Our target was a CdiI immunity protein domain-containing protein from Methylocaldum.

Target sequence: MMSSFPHLDSFIHIYFGQDFDLIADNMEDLVADFARSSSPDDIRALRADIARFFQQADVESAFKQVYENDIDPHAWHHTADSFLRRVDFLLSNNNP

Starting nanobody, numbered sequentially like the target: EVQLVESGGGLVQAGGSLRLSCVASGIEFRPFDMAWYRQPPGNERDWVATIMPGGPEQADSVKGRFTVSRDNAKNTLYLQMNSLEPEDTATYYCWDFDSFIWGQGTLVTVSS

Co-folded model of the target and the binder:
Amino acid sequence: MMSSFPHLDSFIHIYFGQDFDLIADNMEDLVADFARSSSPDDIRALRADIARFFQQADVESAFKQVYENDIDPHAWHHTADSFLRRVDFLLSNNNP
Amino acid sequence: EVQLVESGGGLVQAGGSLRLSCVASGIEFRPFDMAWYRQPPGNERDWVATIMPGGPEQADSVKGRFTVSRDNAKNTLYLQMNSLEPEDTATYYCWDFDSFIWGQGTLVTVSS
Repeated sequence: MMSSFPHLDSFIHIYFGQDFDLIADNMEDLVADFARSSSPDDIRALRADIARFFQQADVESAFKQVYENDIDPHAWHHTADSFLRRVDFLLSNNNP
Repeated sequence: EVQLVESGGGLVQAGGSLRLSCVASGIEFRPFDMAWYRQPPGNERDWVATIMPGGPEQADSVKGRFTVSRDNAKNTLYLQMNSLEPEDTATYYCWDFDSFIWGQGTLVTVSS
């Protein structure tokens, strides 16, 4: 593994990869399943990986380079930027 | 545009104290979901403390020593750091969960 974002990598591969619909069919339920099955430290680590991902100058290009074989955010009606922001929001217990 | 500017860093002896500030500008910001992270030399940015509606949380390594707080009138987040240890040496960054923006950082060096 050569990724600087190990918790984000694992999250995307498991929950948004080829077999995501075996877990749930929408983002809210996918993130909820992760949150229920994870420790507070794992949730904080995922949120930290997301925050560190935004250190990159071009989030869209960086996301595509790393995750294009797992997810196309446009299929979820998101850009990479808005997808990551939505995940973080849902992890914080969705306070609209 | 939203900007976050950290200040208050410096050189301090072990056992000493510092208070860091992060001033947000560019919008009337909602002050509830902000965090401090730190990046030790040669390492990744690690979570330090978050302030949110349910109250502040701190990493285990800083509990009892660091306190995060805010002044909504000044759009400023604070980190009070007491009982500093050489292991606390890092560049400290402010992160805003609404704007998804990092500050530029302020260096804290703790000498033994």

Every structure and outcome here came from computation, and none was measured in an experiment.

We began with F100R, in the binder's CDR3 loop, where the phenylalanine lay against F54, R85 and D88 of a helical face of the target. With this replacement, predicted binding fell far below that of the reference, our best design so far and at this point the starting nanobody. No reliable pose emerged, perhaps because a flexible, positive side chain suited neither the ring of F54 nor the charge of R85.

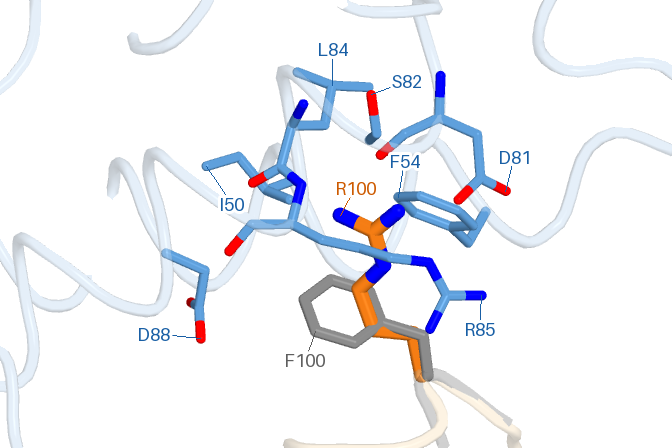
F100R overlaid on the earlier pose near target F54, R85 and D88, with the old side chain gray, the new one orange and target residues blue. Throughout, dashed lines are the polar contacts of just the one model drawn; the description keeps to bonds found in a majority of the models.

Next came F97N, in the same loop, removing a ring that rested on the target's R47 and D88. The target was predicted to find this a much looser partner. The complex could not be modelled with confidence; asparagine probably offered too little surface to lie along the arginine.

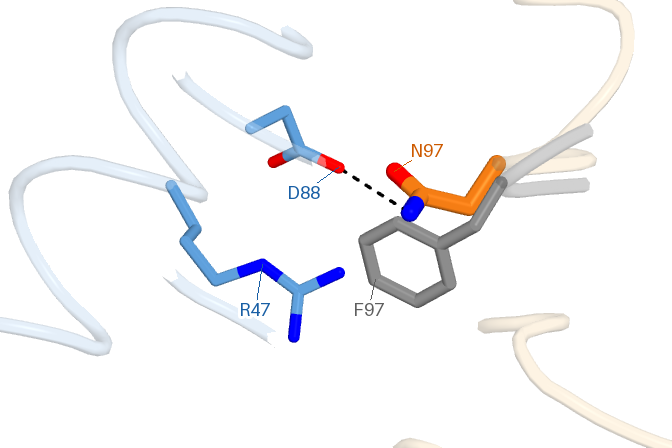
F97N beside target R47 and D88.

F97Y/D98P/S99R/F100L changed both of those rings and the binder residues between them, which only grazed target R85. Its predicted affinity trailed the reference by a wide margin. There was no dependable pose, and we could not assign the loss to any one replacement.

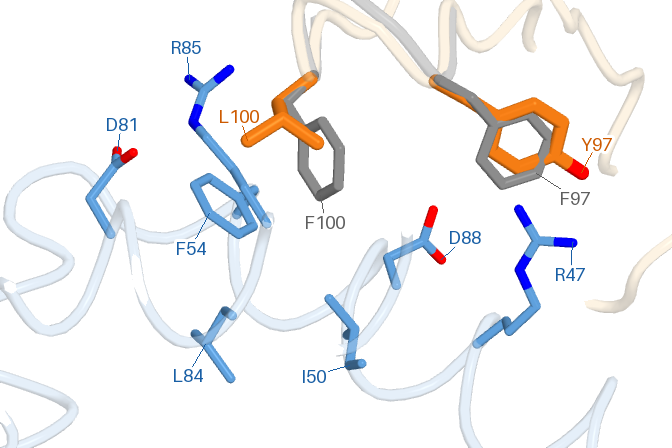
F97Y and F100L overlaid on the earlier pose near target R47, F54, R85 and D88.

D33E/P53G/S99E/F100Y reached across all three loops. Binder D33 in CDR1 and P53 in CDR2 had no lasting contacts, S99 brushed target R85, and F100 sat against target F54, R85 and D88. After these replacements the binder was predicted to hold tighter, and all were carried into the new reference.

Y100 kept the packing and added hydrogen bonds to target D88 and the backbone of R85, while E33 formed a salt bridge with target R47. G53 and E99 gained nothing, and a salt bridge from binder E44 to target R52 disappeared. The tyrosine's hydroxyl and the glutamate's longer reach were plausible contributors, though this design separated neither.

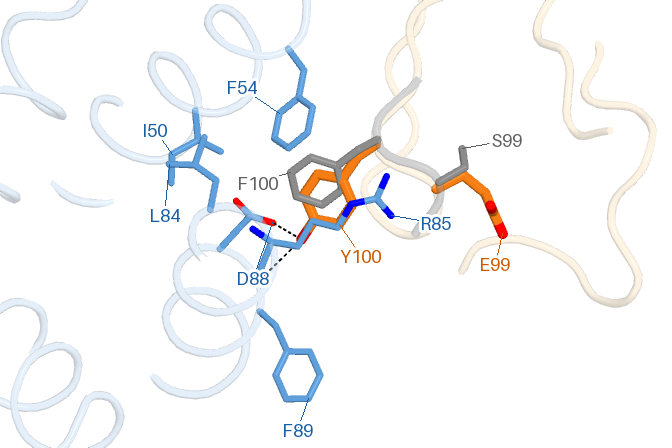
F100Y and S99E near target F54, R85, D88 and F89.

With Q58Y we came to a CDR2 residue that had no regular contact with the target. Predicted binding was essentially preserved. The tyrosine found no partner either, and the reference kept its glutamine.

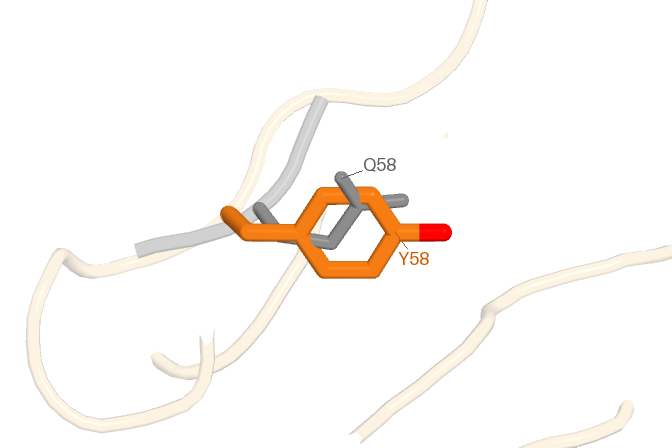
Q58Y, with no target residue close enough to draw.

F29V shrank a CDR1 side chain that also stood clear of the target. When it was made, modelled binding stayed about where it had been. Valine likewise lay outside the interface, and we kept F29.

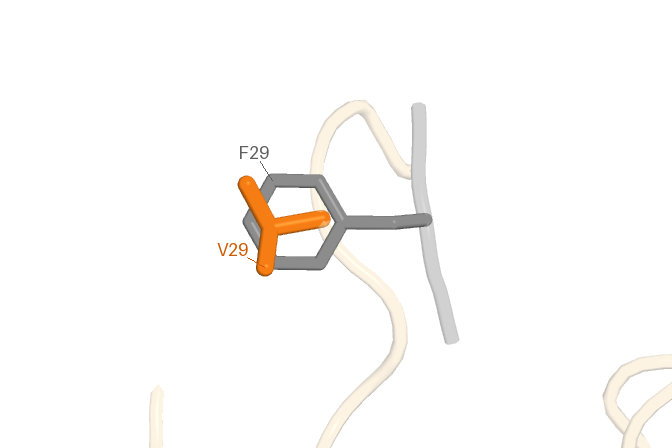
F29V, with no target residue close enough to draw.

Y100S removed the ring that packed on target F54 and hydrogen-bonded to R85 and D88. With serine engineered in, the target was expected to find a far looser partner. No trustworthy pose remained. Serine has a hydroxyl too, but presumably could neither carry it far enough nor fill the ring's space.

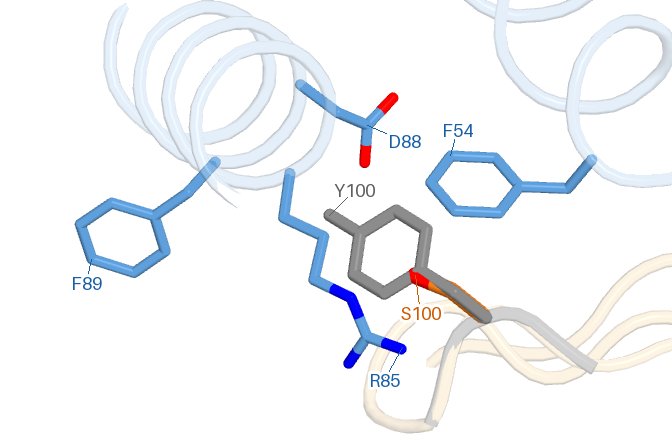
Y100S overlaid on the earlier pose near target F54, R85, D88 and F89.

Then came M52K in CDR2, where methionine just skimmed P96 at the end of the target chain. The computed affinity exceeded that of the reference, so this design took its place. The lysine ended up near target R47, and since like charges should repel, the contacts did not explain the gain.

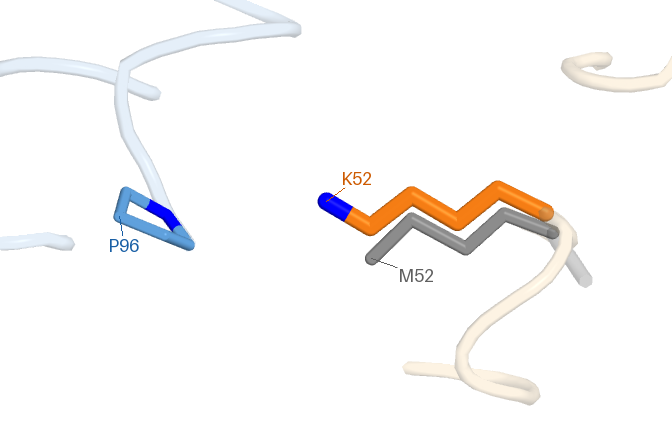
M52K near target P96.

Y100V put a small, branched hydrophobic residue in place of the tyrosine nestled against target F54, R85 and D88. Afterwards the binder was predicted to hold far more loosely. Valine still touched F54 and R85, but lost D88 and the hydrogen bonds, and a new hydrogen bond from binder E33 to target S92 did not compensate. Hydrophobicity alone was apparently insufficient here.

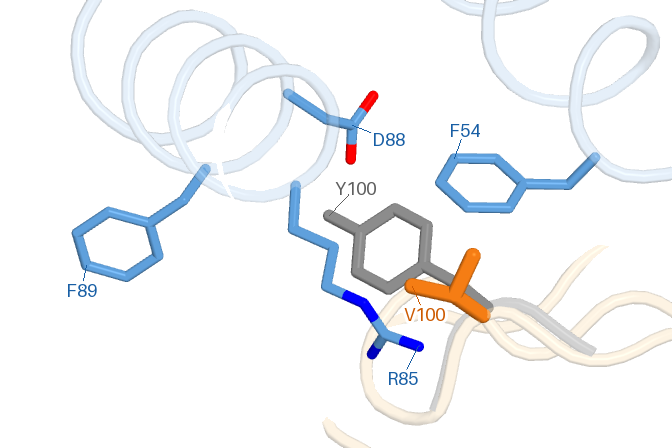
Y100V near target F54, R85, D88 and F89.

W95G took away the CDR3 tryptophan that covered target A51 and F54. Predicted binding was severely impaired. The model gave no convincing complex, probably because glycine left that hydrophobic patch bare, and it may also have loosened the loop.

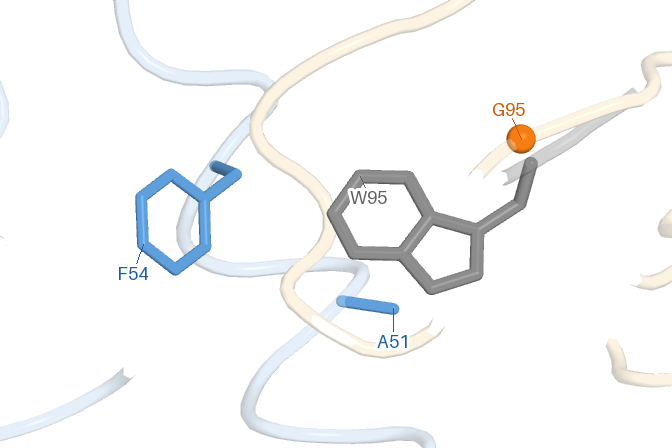
W95G overlaid on the earlier pose near target A51 and F54.

D98H changed a CDR3 residue with only a glancing contact to target R85. On making it, we saw computed binding stay roughly level. Histidine grazed R85 just as lightly, suggesting that the negative charge had mattered little, and D98 stayed.

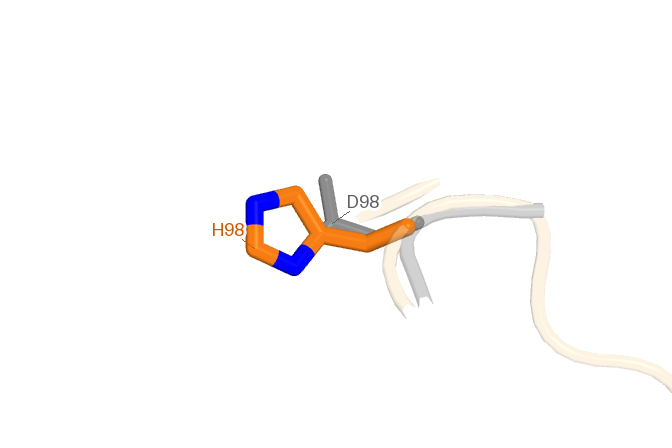
D98H, with no target residue close enough to draw.

Y100D placed an acid where the binder's ring had met target F54, R85 and D88. The target was predicted to find this a much weaker partner, and no credible pose was found. You might expect aspartate to pair with R85, but it gave up the ring's packing and may have been repelled by D88.

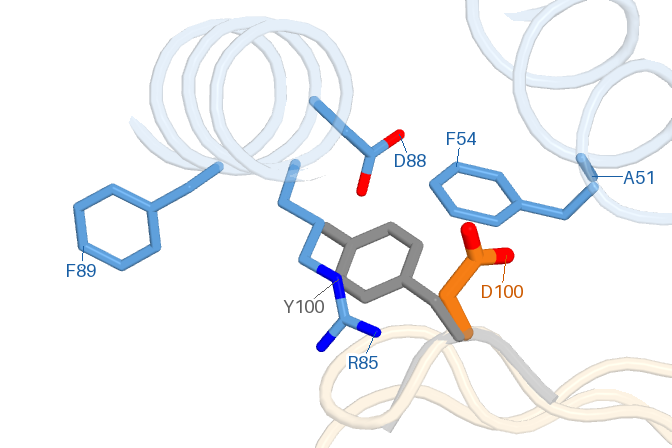
Y100D overlaid on the earlier pose near target F54, R85 and D88.

Next door, E99Y replaced a glutamate that scarcely reached target R85. The expected affinity about equalled that of the reference, which kept E99. Tyrosine made the same marginal contact, so this position seemed to care little about charge or size.

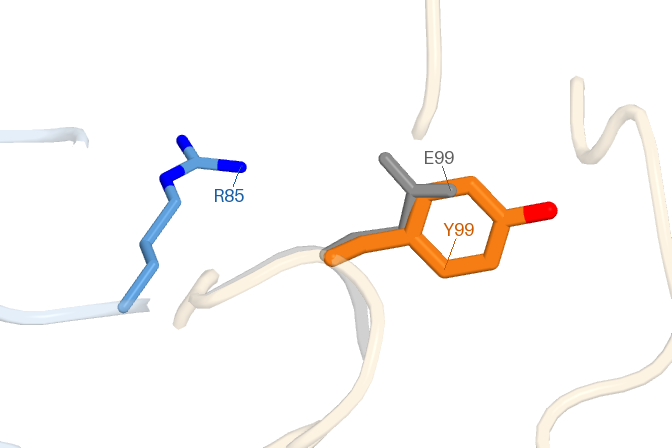
E99Y near target R85.

E33R/W95S/E99R/Y100D altered the salt bridge to target R47, the cover over A51 and F54, the light touch on R85, and the tyrosine's bonds to R85 and D88. After all this, the binder was expected to bind far more loosely. It had no settled pose. Y100D alone had already been about as damaging, so we learned little about the other replacements.

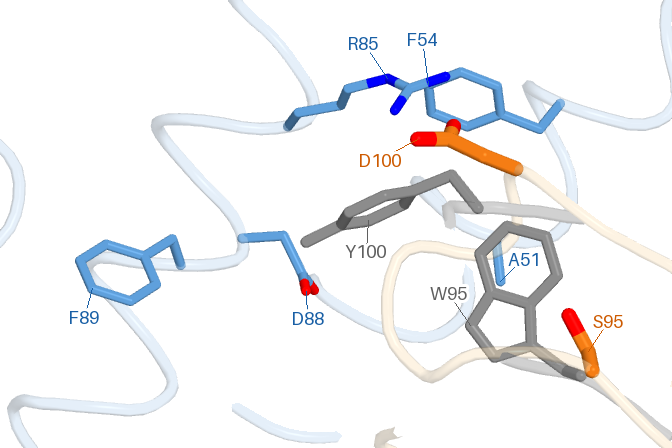
Y100D and W95S overlaid on the earlier pose near target A51, F54, R85 and D88.

F97W enlarged a binder ring that, in the current reference, leaned only on target R47. Modelled binding was impaired. Tryptophan kept R47 and also reached A51 and D88, so touching more of the target did not help. Its bulk may have fitted awkwardly, although the contacts did not show why.

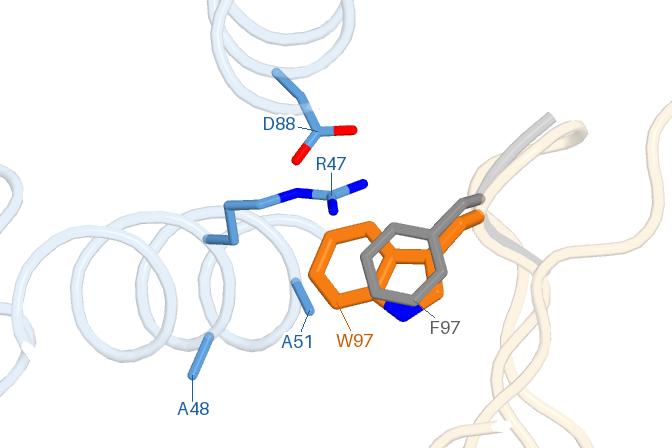
F97W near target R47, A51 and D88.

Y100P exchanged the tyrosine lying on target F54, R85 and D88 for proline. With that replacement, predicted binding dropped steeply. The binder could not be placed reliably; proline lacked the aromatic face and the hydroxyl, and may have distorted CDR3 as well.

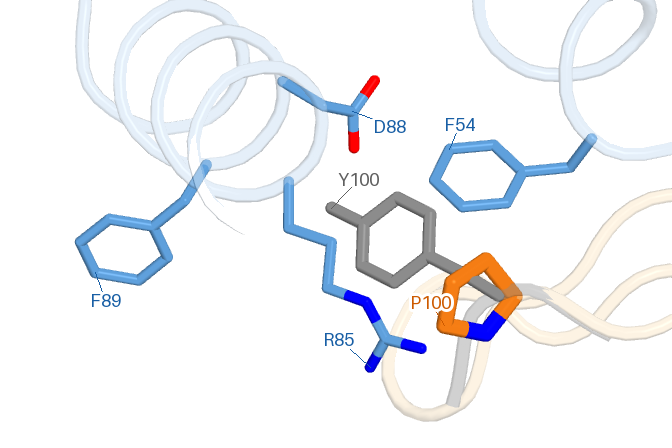
Y100P overlaid on the earlier pose near target F54, R85 and D88.

E33Y substituted a ring for the CDR1 glutamate paired with target R47. In the model, this gave the target a far looser partner. No firm pose survived, which suggested that the salt bridge mattered, that the ring was too bulky, or both.

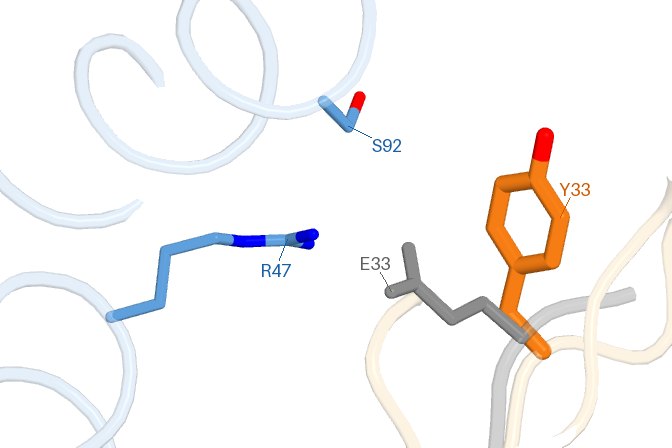
E33Y overlaid on the earlier pose near target R47 and S92.

F97Y, this time alone, added a hydroxyl to the ring resting on target R47. Its predicted affinity surpassed the reference, and it became the new one. Tyrosine packed against both R47 and D88. Since tryptophan had also reached D88, the likely advantage was a phenylalanine-sized ring with a polar tip suited to charged neighbors, though no hydrogen bond was seen. Notice that this same replacement had been part of the unfavorable F97Y/D98P/S99R/F100L design.

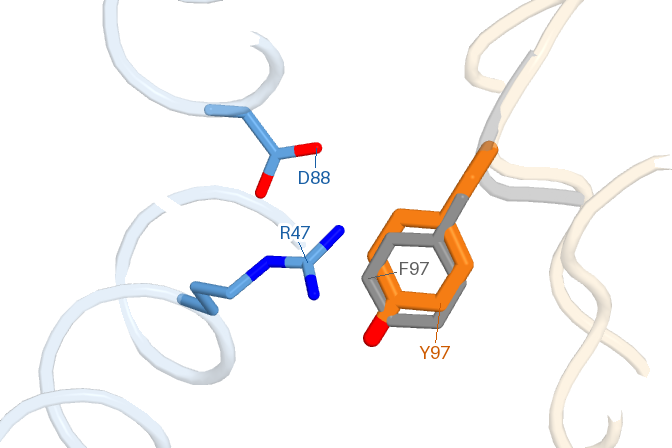
F97Y beside target R47 and D88.

Y97D swapped that tyrosine, with its contacts to target R47 and D88, for an acid. The binder was then predicted to bind much more loosely. No believable complex formed. As with asparagine, the side chain was probably too small to replace the ring, and its charge may have clashed with D88.

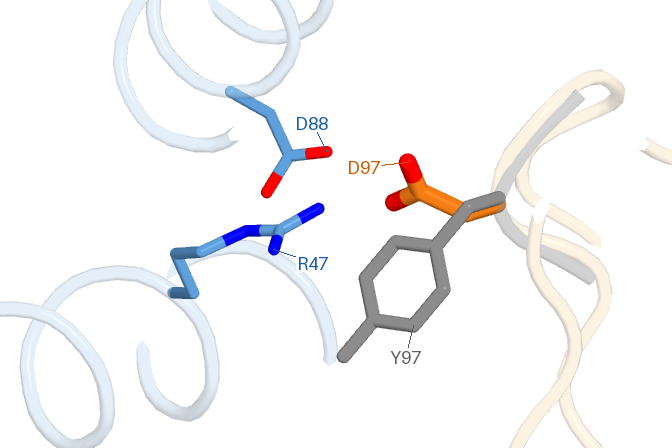
Y97D overlaid on the earlier pose near target R47 and D88.

The best design overall was therefore D33E/M52K/P53G/F97Y/S99E/F100Y, with a confidently modelled interface and predicted binding far better than at the start.

Final sequence: EVQLVESGGGLVQAGGSLRLSCVASGIEFRPFEMAWYRQPPGNERDWVATIKGGGPEQADSVKGRFTVSRDNAKNTLYLQMNSLEPEDTATYYCWDYDEYIWGQGTLVTVSS

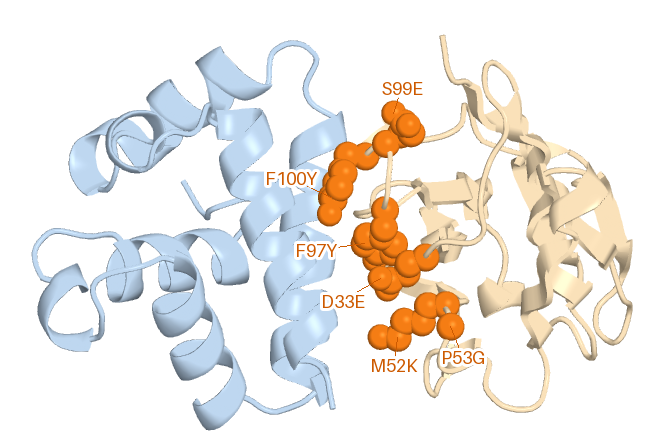
The whole final complex, with the target pale blue, the binder pale orange and the side chains that differ from the start as orange spheres.

So what did this target want? Above all, the predictions favored aromatic side chains in CDR3: W95 over target A51 and F54, Y97 against R47 and D88, and Y100 packing on F54 while hydrogen-bonding to D88 and the R85 backbone. They also favored glutamate at binder position 33, opposite target R47, and, for unclear reasons, lysine at 52.

Other contacts persisted but were never tested. Binder E57 and W47 met target R44, Y37 lay on A48, R45 bonded to R52 and packed on Q55, and W102 engaged A51 and Q55. Binder positions 29, 58, 98 and 99 tolerated what was tried.

The predictions argued against glycine at binder position 95, tyrosine at 33, and small polar residues or the bulkier tryptophan at 97. They argued against every non-aromatic residue tried at 100. Even beside the target's charged residues, the favored choice at 97 and 100 was a well-fitting ring with a polar tip.